Client: How can a nanobody grip a largely helical surface where hydrophobic side chains lie among charged ones and a serine hydroxyl? My target is a bacterial DUF7768 domain-containing protein.

Target: MNITKTNETNIEQKKSEEKKIVFICSPFAGDIEGNTERARRYGRFAVTKNAIPIIPHLMYPQFLCEDEPEERKLGLAMGLVLLSKCQELWVFGGKVTSGMAVEIDKAKSVNMPIRYFDTHCKPVGGMR

Starting nanobody: EVQLVESGGGLVQAGGSLRLSCVASGIDYGSDFSAWYRQPPGNERDWVATIFDGVEFLADSVKGRFTVSRDNAKNTLYLQMNSLEPEDTATYYCWDEPVGIWGQGTLVTVSS

Predicted complex (target, then binder):
């Protein structure tokens, strides 16, 4: 279909301005209440950067039982499926946890861009 | 009740090797999502290695030197540590993600 050059140009400009879908990678286990509050802040930060945040560890605990080991594993597995549909991985905090390591490795295996931030949402070069 | 017990720590010279074990007891410990962390003296606990669904994940600082494995028949998680450096000195803890428990830790001291 040959759309007019003006219409094609406008469509391409609109597509280049579309928001990126980003996966929010941050701690959850351990200090669940504190990690949940921090994850909310990371989600808001992504919104302020004109991104669409995907935060499975804010979503799945609403209907999966955190105390059930198989549901804990299921949440991570479903999160990895969602990660595969995101454009970037955004990693927050100063430490990598066991669950975050799995997500980071998945992103690396598919050459997904990874951005690192501290707990105050400031860019950093990487994590320990 | 579920317990994790680490063993195999000790004093070793730089360049040496150690193998740590974490034995789980108390339930049918069929977890395929287990990890090693370490706590250097005076510092916070850091992630070292994870085994998830039979796949090994390693922190960058230990890649090429450490490996993690699991023997399900023995309910035991292993950490093979080679080419040890003084910076590897720490108390090593195993962690079971689905149950959410820690072991008591085993001390590894690497002398220069």
């Amino acid at each position: 279909m040959n759309i007019t050059k003006t219409n094609e140009t406008n469509i391409e400009q609109k597509k280049s301005e579309e928001k990126k879908i980003v996966f929010i990678c941050s701690p959850f286990a351990g200090d669940i209440e504190g990690n949940t509050e921090r994850a909310r802040r990371y989600g808001r930060f992504a919104v302020t950067k004109n991104a669409i945040p995907i935060i499975p560890h804010l979503m799945y605990p609403q209907f999966l039982c955190e105390d059930e080991p198989e549901e804990r594993k299921l949440g991570l597995a479903m999160g990895l499926v969602l990660l595969s549909k995101c454009q970037e991985l955004w990693v927050f905090g100063g430490k990598v946890t066991s669950g975050m390591a799995v997500e980071i490795d998945k992103a690396k295996s598919v050459n997904m861009p990874i951005r690192y931030f501290d707990t105050h949402c400031k860019p950093v070069g990487g994590m320990r | 009740e579920v317990q994790l017990v680490e063993s195999g720590g000790g004093l070793v010279q730089a360049g040496g090797s150690l193998r740590l074990s974490c034995v789980a007891s108390g339930i049918d410990y069929g977890s395929d999502f287990s990890a090693w962390y370490r706590q250097p003296p005076g510092n916070e606990r850091d992630w070292v290695a994870t085994i998830f669904d039979g796949v090994e994940f390693l922190a960058d600082s230990v890649k090429g030197r450490f490996t993690v494995s699991r023997d399900n028949a023995k309910n035991t998680l292993y950490l093979q540590m080679n080419s040890l450096e003084p910076e590897d000195t720490a108390t090593y803890y195993c962690w079971d993600e689905p149950v959410g428990i820690w072991g008591q830790g085993t001390l590894v001291t690497v002398s220069s």

Consultant: It has to cover nonpolar surface while leaving polar groups with partners or water. The structures and outcomes I describe come from computation, not measurement, and real binding may differ. Numbering is sequential along each chain.

Initially, binder F33, F52 and F57 cover a stretch including target L76 and V102. Binder Y37 and T50 hydrogen-bond to target S98, and binder E97 forms a salt bridge with target R72.

Client: What does the binder swap F52L, in CDR2, do?

Consultant: It is predicted to be strongly deleterious. The phenylalanine rests against target L76 and V102, whereas the leucine design has no reliable placement. Hydrophobicity alone seems insufficient here.

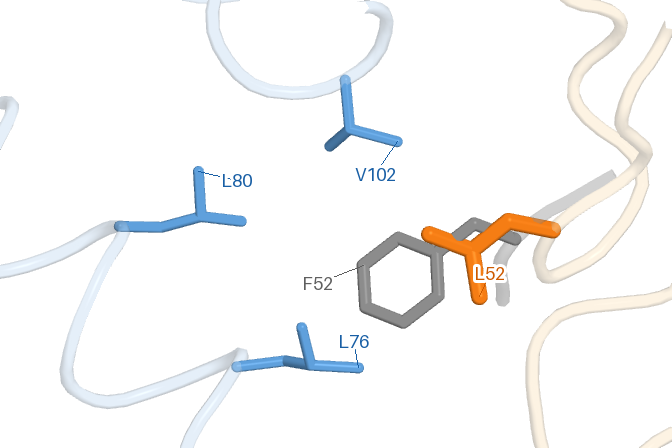
F52L near target L76, L80 and V102, with the old side chain gray, the new orange and target residues blue. In every panel, a dashed line is a polar contact in that particular model; only those that persist from model to model count as bonds in the text.

Client: What about F57W in CDR2 with V99A in CDR3?

Consultant: That design ranks far worse. Binder F57 lies against target V102 and D105, while V99 only grazes target P69. No convincing complex emerges after the swaps. Tryptophan may be too bulky, but its effect isn't isolated.

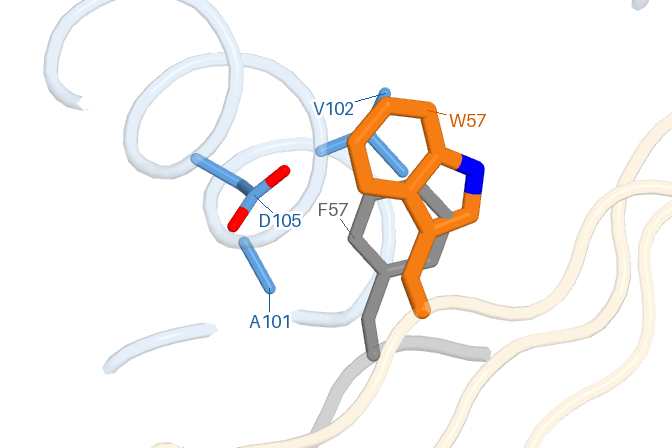
F57W beside target A101, V102 and D105.

Client: And F52I with V99T?

Consultant: Computed binding goes down sharply. The nanobody sits differently: I52 gives up target L76 and V102 and merely brushes target R72 and S98, while T99 finds no lasting contact. The starting design remains the baseline.

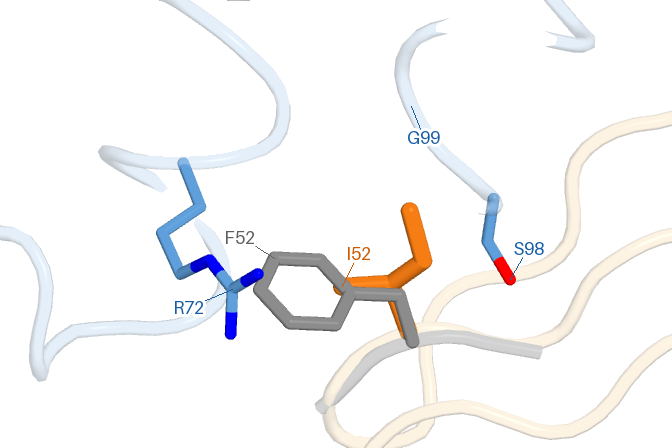
F52I near target R72, S98 and G99, with the old binder laid onto the new pose.

Client: How does F57Y fare alone?

Consultant: It is predicted to be beneficial, and joins the baseline. Tyrosine keeps the ring against target V102 and D105. Its hydroxyl may suit this partly polar spot, though the unchanged contacts don't explain the gain.

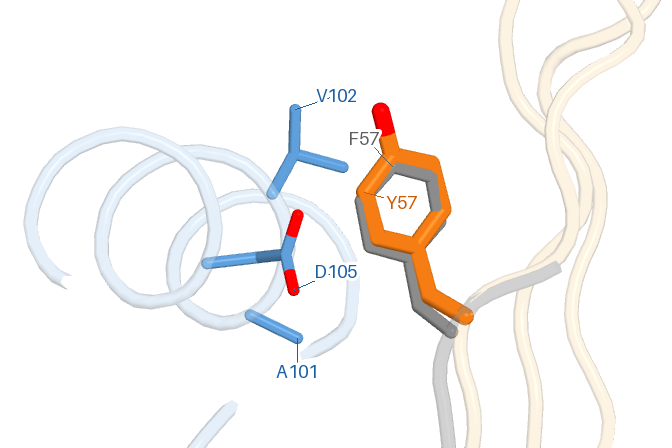
F57Y beside target A101, V102 and D105.

Client: What happens with W95L and P98V, both in CDR3?

Consultant: The pair is predicted to be neutral, so the baseline stays. Leucine loses the tryptophan's contact with target A29. Valine keeps target P69 and adds K73, and binder E97 gains a hydrogen bond to target S98. Loss and gains may cancel.

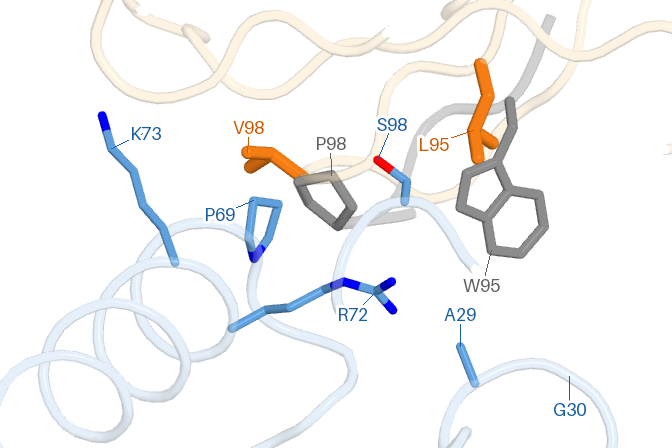
W95L and P98V with target A29, P69, K73 and S98.

Client: Suppose F33S in CDR1 accompanies Y57W?

Consultant: That is predicted to be very damaging. Serine removes the ring that meets target L76, tryptophan enlarges the one beside target V102 and D105, and the docking becomes uncertain. Either swap could be responsible.

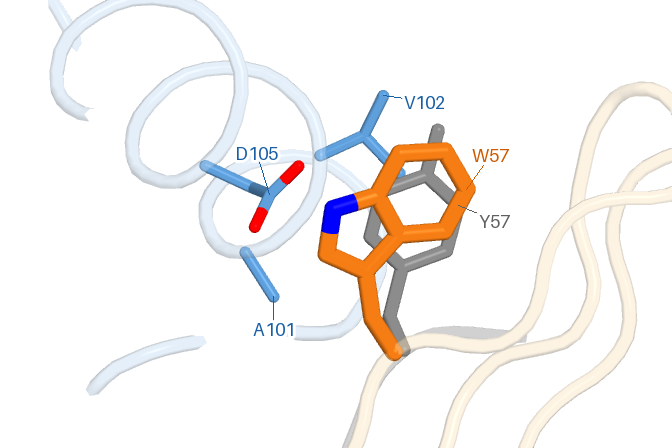
Y57W near target A101, V102 and D105, with the variant laid onto the earlier pose.

Client: And F33G with the framework swap T50S?

Consultant: It ranks far worse, with no dependable binding arrangement. Glycine has no side chain to offer target L76. Serine could in principle preserve the threonine's hydrogen bond to target S98, so I suspect the missing ring, without proof.

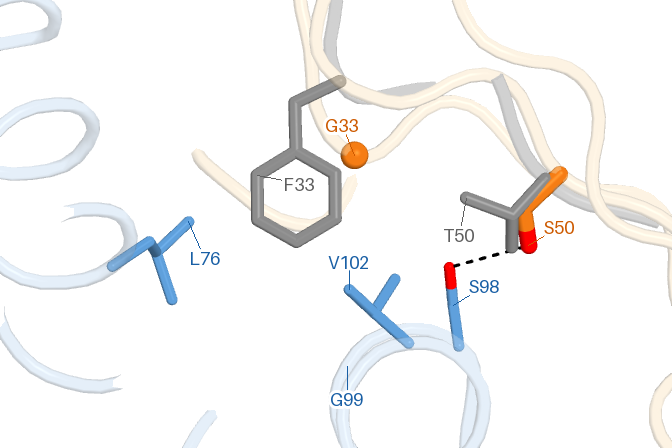
F33G and T50S near target L76, S98 and V102.

Client: What do P98W and V99R do in CDR3?

Consultant: Computed binding goes up, and both enter the baseline. Where proline meets only target P69, tryptophan also reaches R72, K73 and L76, with a backbone hydrogen bond to R72. Binder R99 settles against target P69, which valine only skims. Arginine and lysine have hydrocarbon stems that a ring can cover, which may help, but the swaps share the credit.

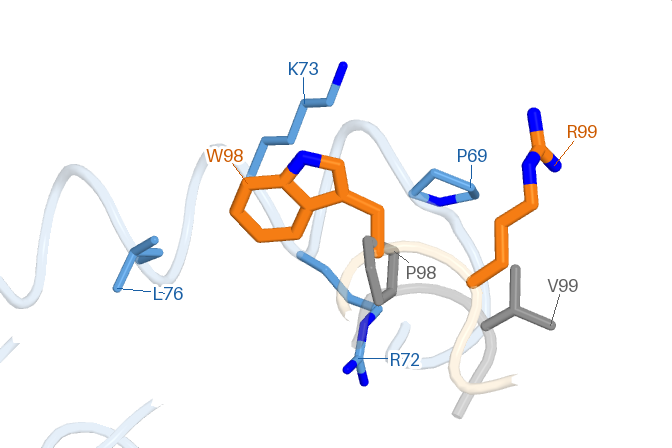
P98W and V99R beside target P69, R72, K73 and L76.

Client: What about F52K together with W98F?

Consultant: This design ranks better and becomes the baseline. Binder K52 retains target V102 but loses L76, while F98 keeps only target K73 and L76. The reduced contacts don't explain the improvement. Lysine's flexible, unbranched stem might fit where leucine and isoleucine don't, although the surrounding binder has changed too.

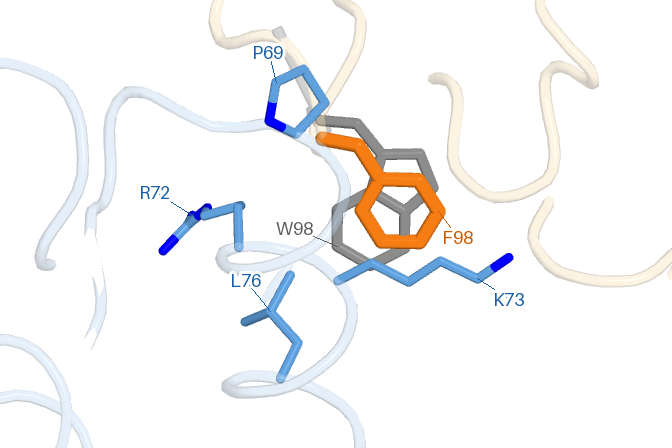
W98F near target P69, R72, K73 and L76.

Client: How does F98I compare?

Consultant: It is predicted to be tolerated, ranking about level, and isn't kept. Isoleucine meets target P69, R72 and K73 but leaves L76, and binder E97 loses its backbone hydrogen bond to target R72. A ring is apparently optional at binder position 98.

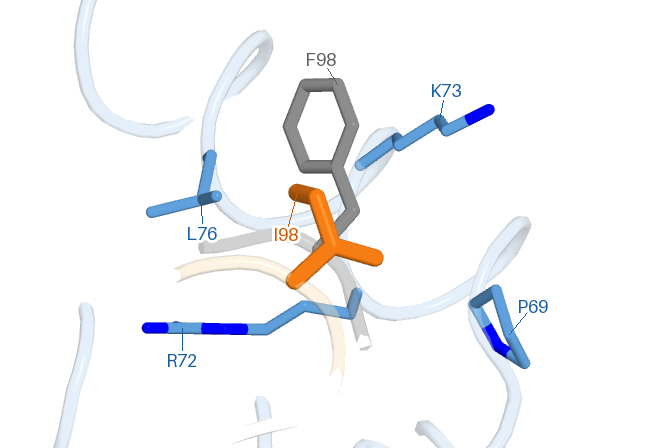
F98I beside target P69, R72, K73 and L76.

Client: And F33H with F98S?

Consultant: Computed binding falls steeply. In the baseline, binder F33 nestles against target L76, S98 and V102. Histidine offers a hydrogen bond to target S98 instead, the new serine hardly reaches target P69, R72 and K73, and the nanobody shifts. One polar bond probably cannot repay the packing of two rings.

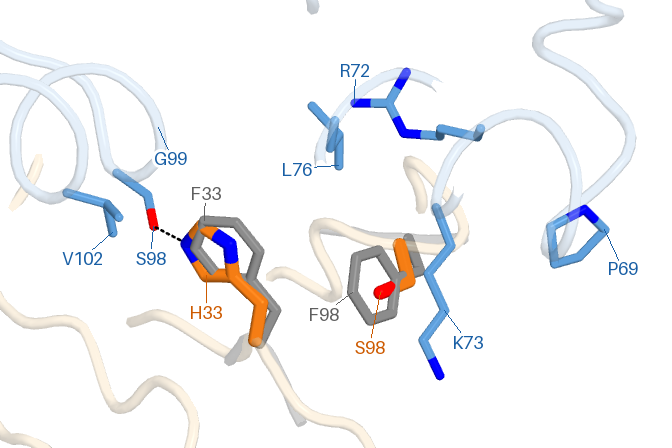
F33H and F98S among target R72, K73, L76, S98 and V102.

Client: What follows from E97S and F98V in CDR3?

Consultant: They are predicted to be highly deleterious. Serine cannot make the glutamate's salt bridge to target R72, valine offers less surface to target K73 and L76, and no trustworthy complex results. Since isoleucine is tolerated at binder position 98, the lost charge is the likelier cause.

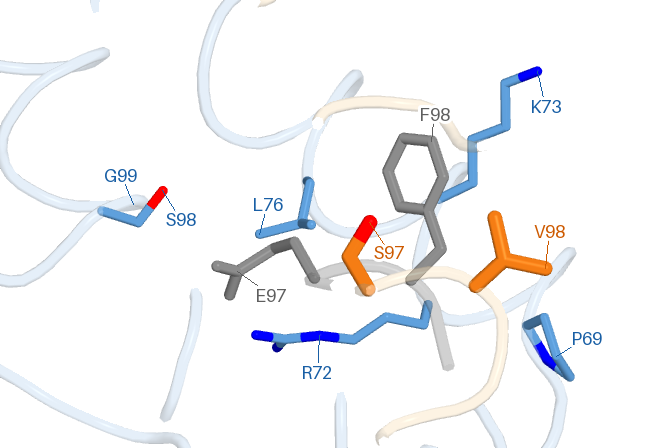
E97S and F98V near target R72, K73 and L76, with the variant laid onto the earlier pose.

Client: How about two acidic swaps, F98E and R99D?

Consultant: The design ranks worse. E98 keeps target K73 but loses L76, D99 only brushes target P69 and R72, and binder F33 loses contact with target S98. Neither new acid forms a salt bridge, so nearby positive charge seems a poor guide here.

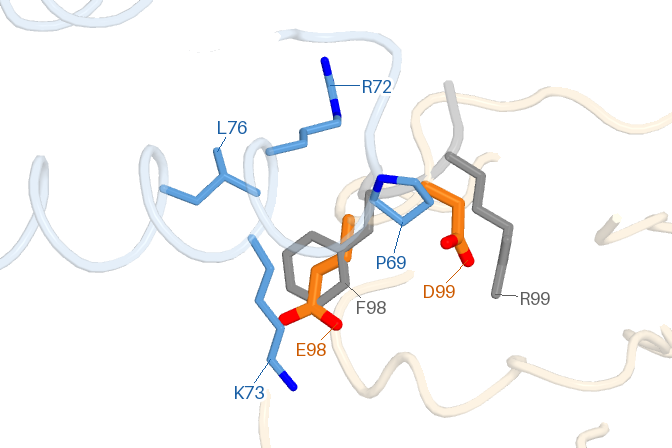
F98E and R99D beside target P69, R72, K73 and L76.

Client: And F98M with R99M?

Consultant: Computed binding goes down. M98 still meets target K73 and L76, and M99 target P69, so their own contacts don't explain it. Binder F33 again parts from target S98, perhaps reflecting a subtly altered fit.

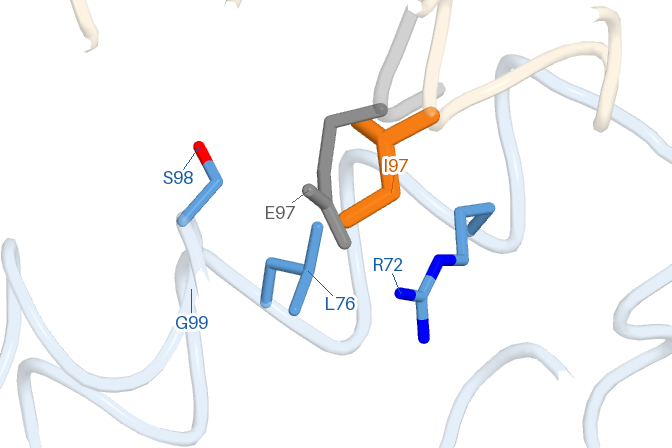
E97I near target R72, L76 and S98, with the variant laid onto the earlier pose.

Client: Where do Y57N and E97I lead?

Consultant: They are predicted to be severely damaging. The swaps remove both the ring against target V102 and D105 and the charge paired with target R72. The nanobody's placement becomes unreliable, and the two losses can't be separated.

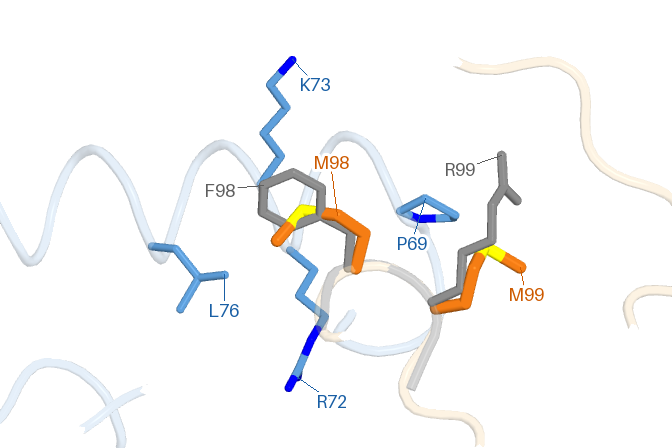
F98M and R99M beside target P69, R72, K73 and L76.

Client: What about T50H with Y57L?

Consultant: That pair ranks far worse, without a credible docking arrangement. Histidine may crowd the spot where threonine hydrogen-bonds to target S98, while leucine lacks the flat face that tyrosine presents to target V102 and D105.

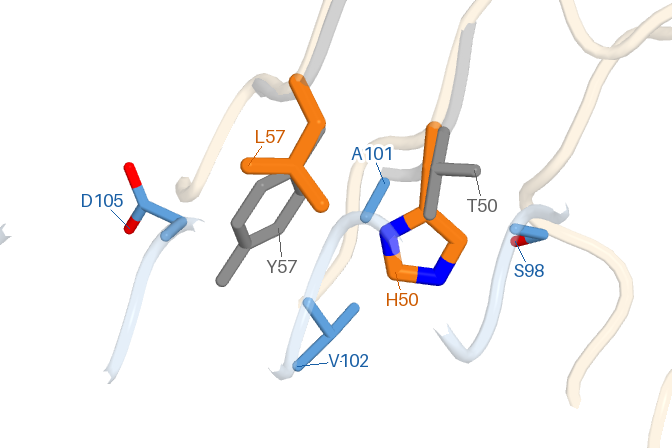
T50H and Y57L near target S98, V102 and D105, with the variant laid onto the earlier pose.

Client: And F98W by itself?

Consultant: It is predicted to be deleterious. Tryptophan meets target K73 and L76 just as phenylalanine does, but binder F33 loses target L76. The larger ring may displace its neighbour, and the result suggests that W98F contributes to the earlier gain alongside F52K.

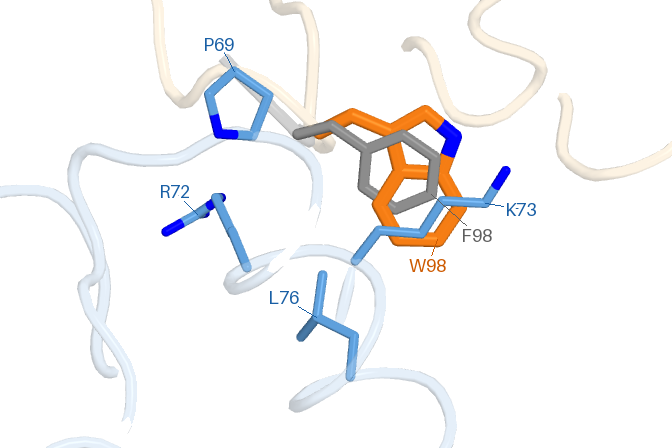
F98W beside target P69, R72, K73 and L76.

Client: Which design comes out best overall?

Consultant: The one carrying F52K, F57Y, P98F and V99R. It ranks far better than the start, and its interface is predicted with confidence.

Final nanobody: EVQLVESGGGLVQAGGSLRLSCVASGIDYGSDFSAWYRQPPGNERDWVATIKDGVEYLADSVKGRFTVSRDNAKNTLYLQMNSLEPEDTATYYCWDEFRGIWGQGTLVTVSS

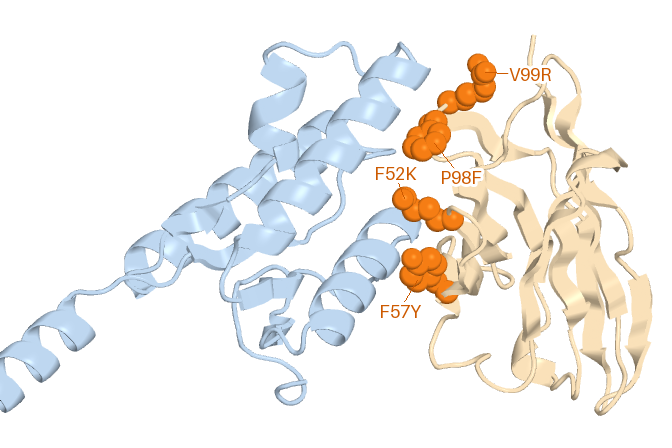
The final complex, with the target pale blue, the binder pale orange and side chains that differ from the start as orange spheres.

Client: So what does this target want from a binder?

Consultant: The predictions favor nonpolar cover over target L76 and V102, supported by a few specific polar bonds. On the binder, that means phenylalanine at 33, tyrosine at 57, and phenylalanine or isoleucine at 98 against target K73. Binder E97 pairs with target R72, while Y37 and T50 hydrogen-bond to target S98. Binder W47 covers target V96, T97, S98 and A101, though it and Y37 are never varied. Binder K52 and R99 belong to the favored combination, with their individual value unresolved.

The predictions disfavor leucine at binder position 52 and, alongside K52, tryptophan at 98. Paired swaps also warn, less conclusively, against isoleucine at 52, small or polar residues at 33, tryptophan or nonaromatic residues at 57, acids or methionines at 98 and 99, and replacing T50 or E97.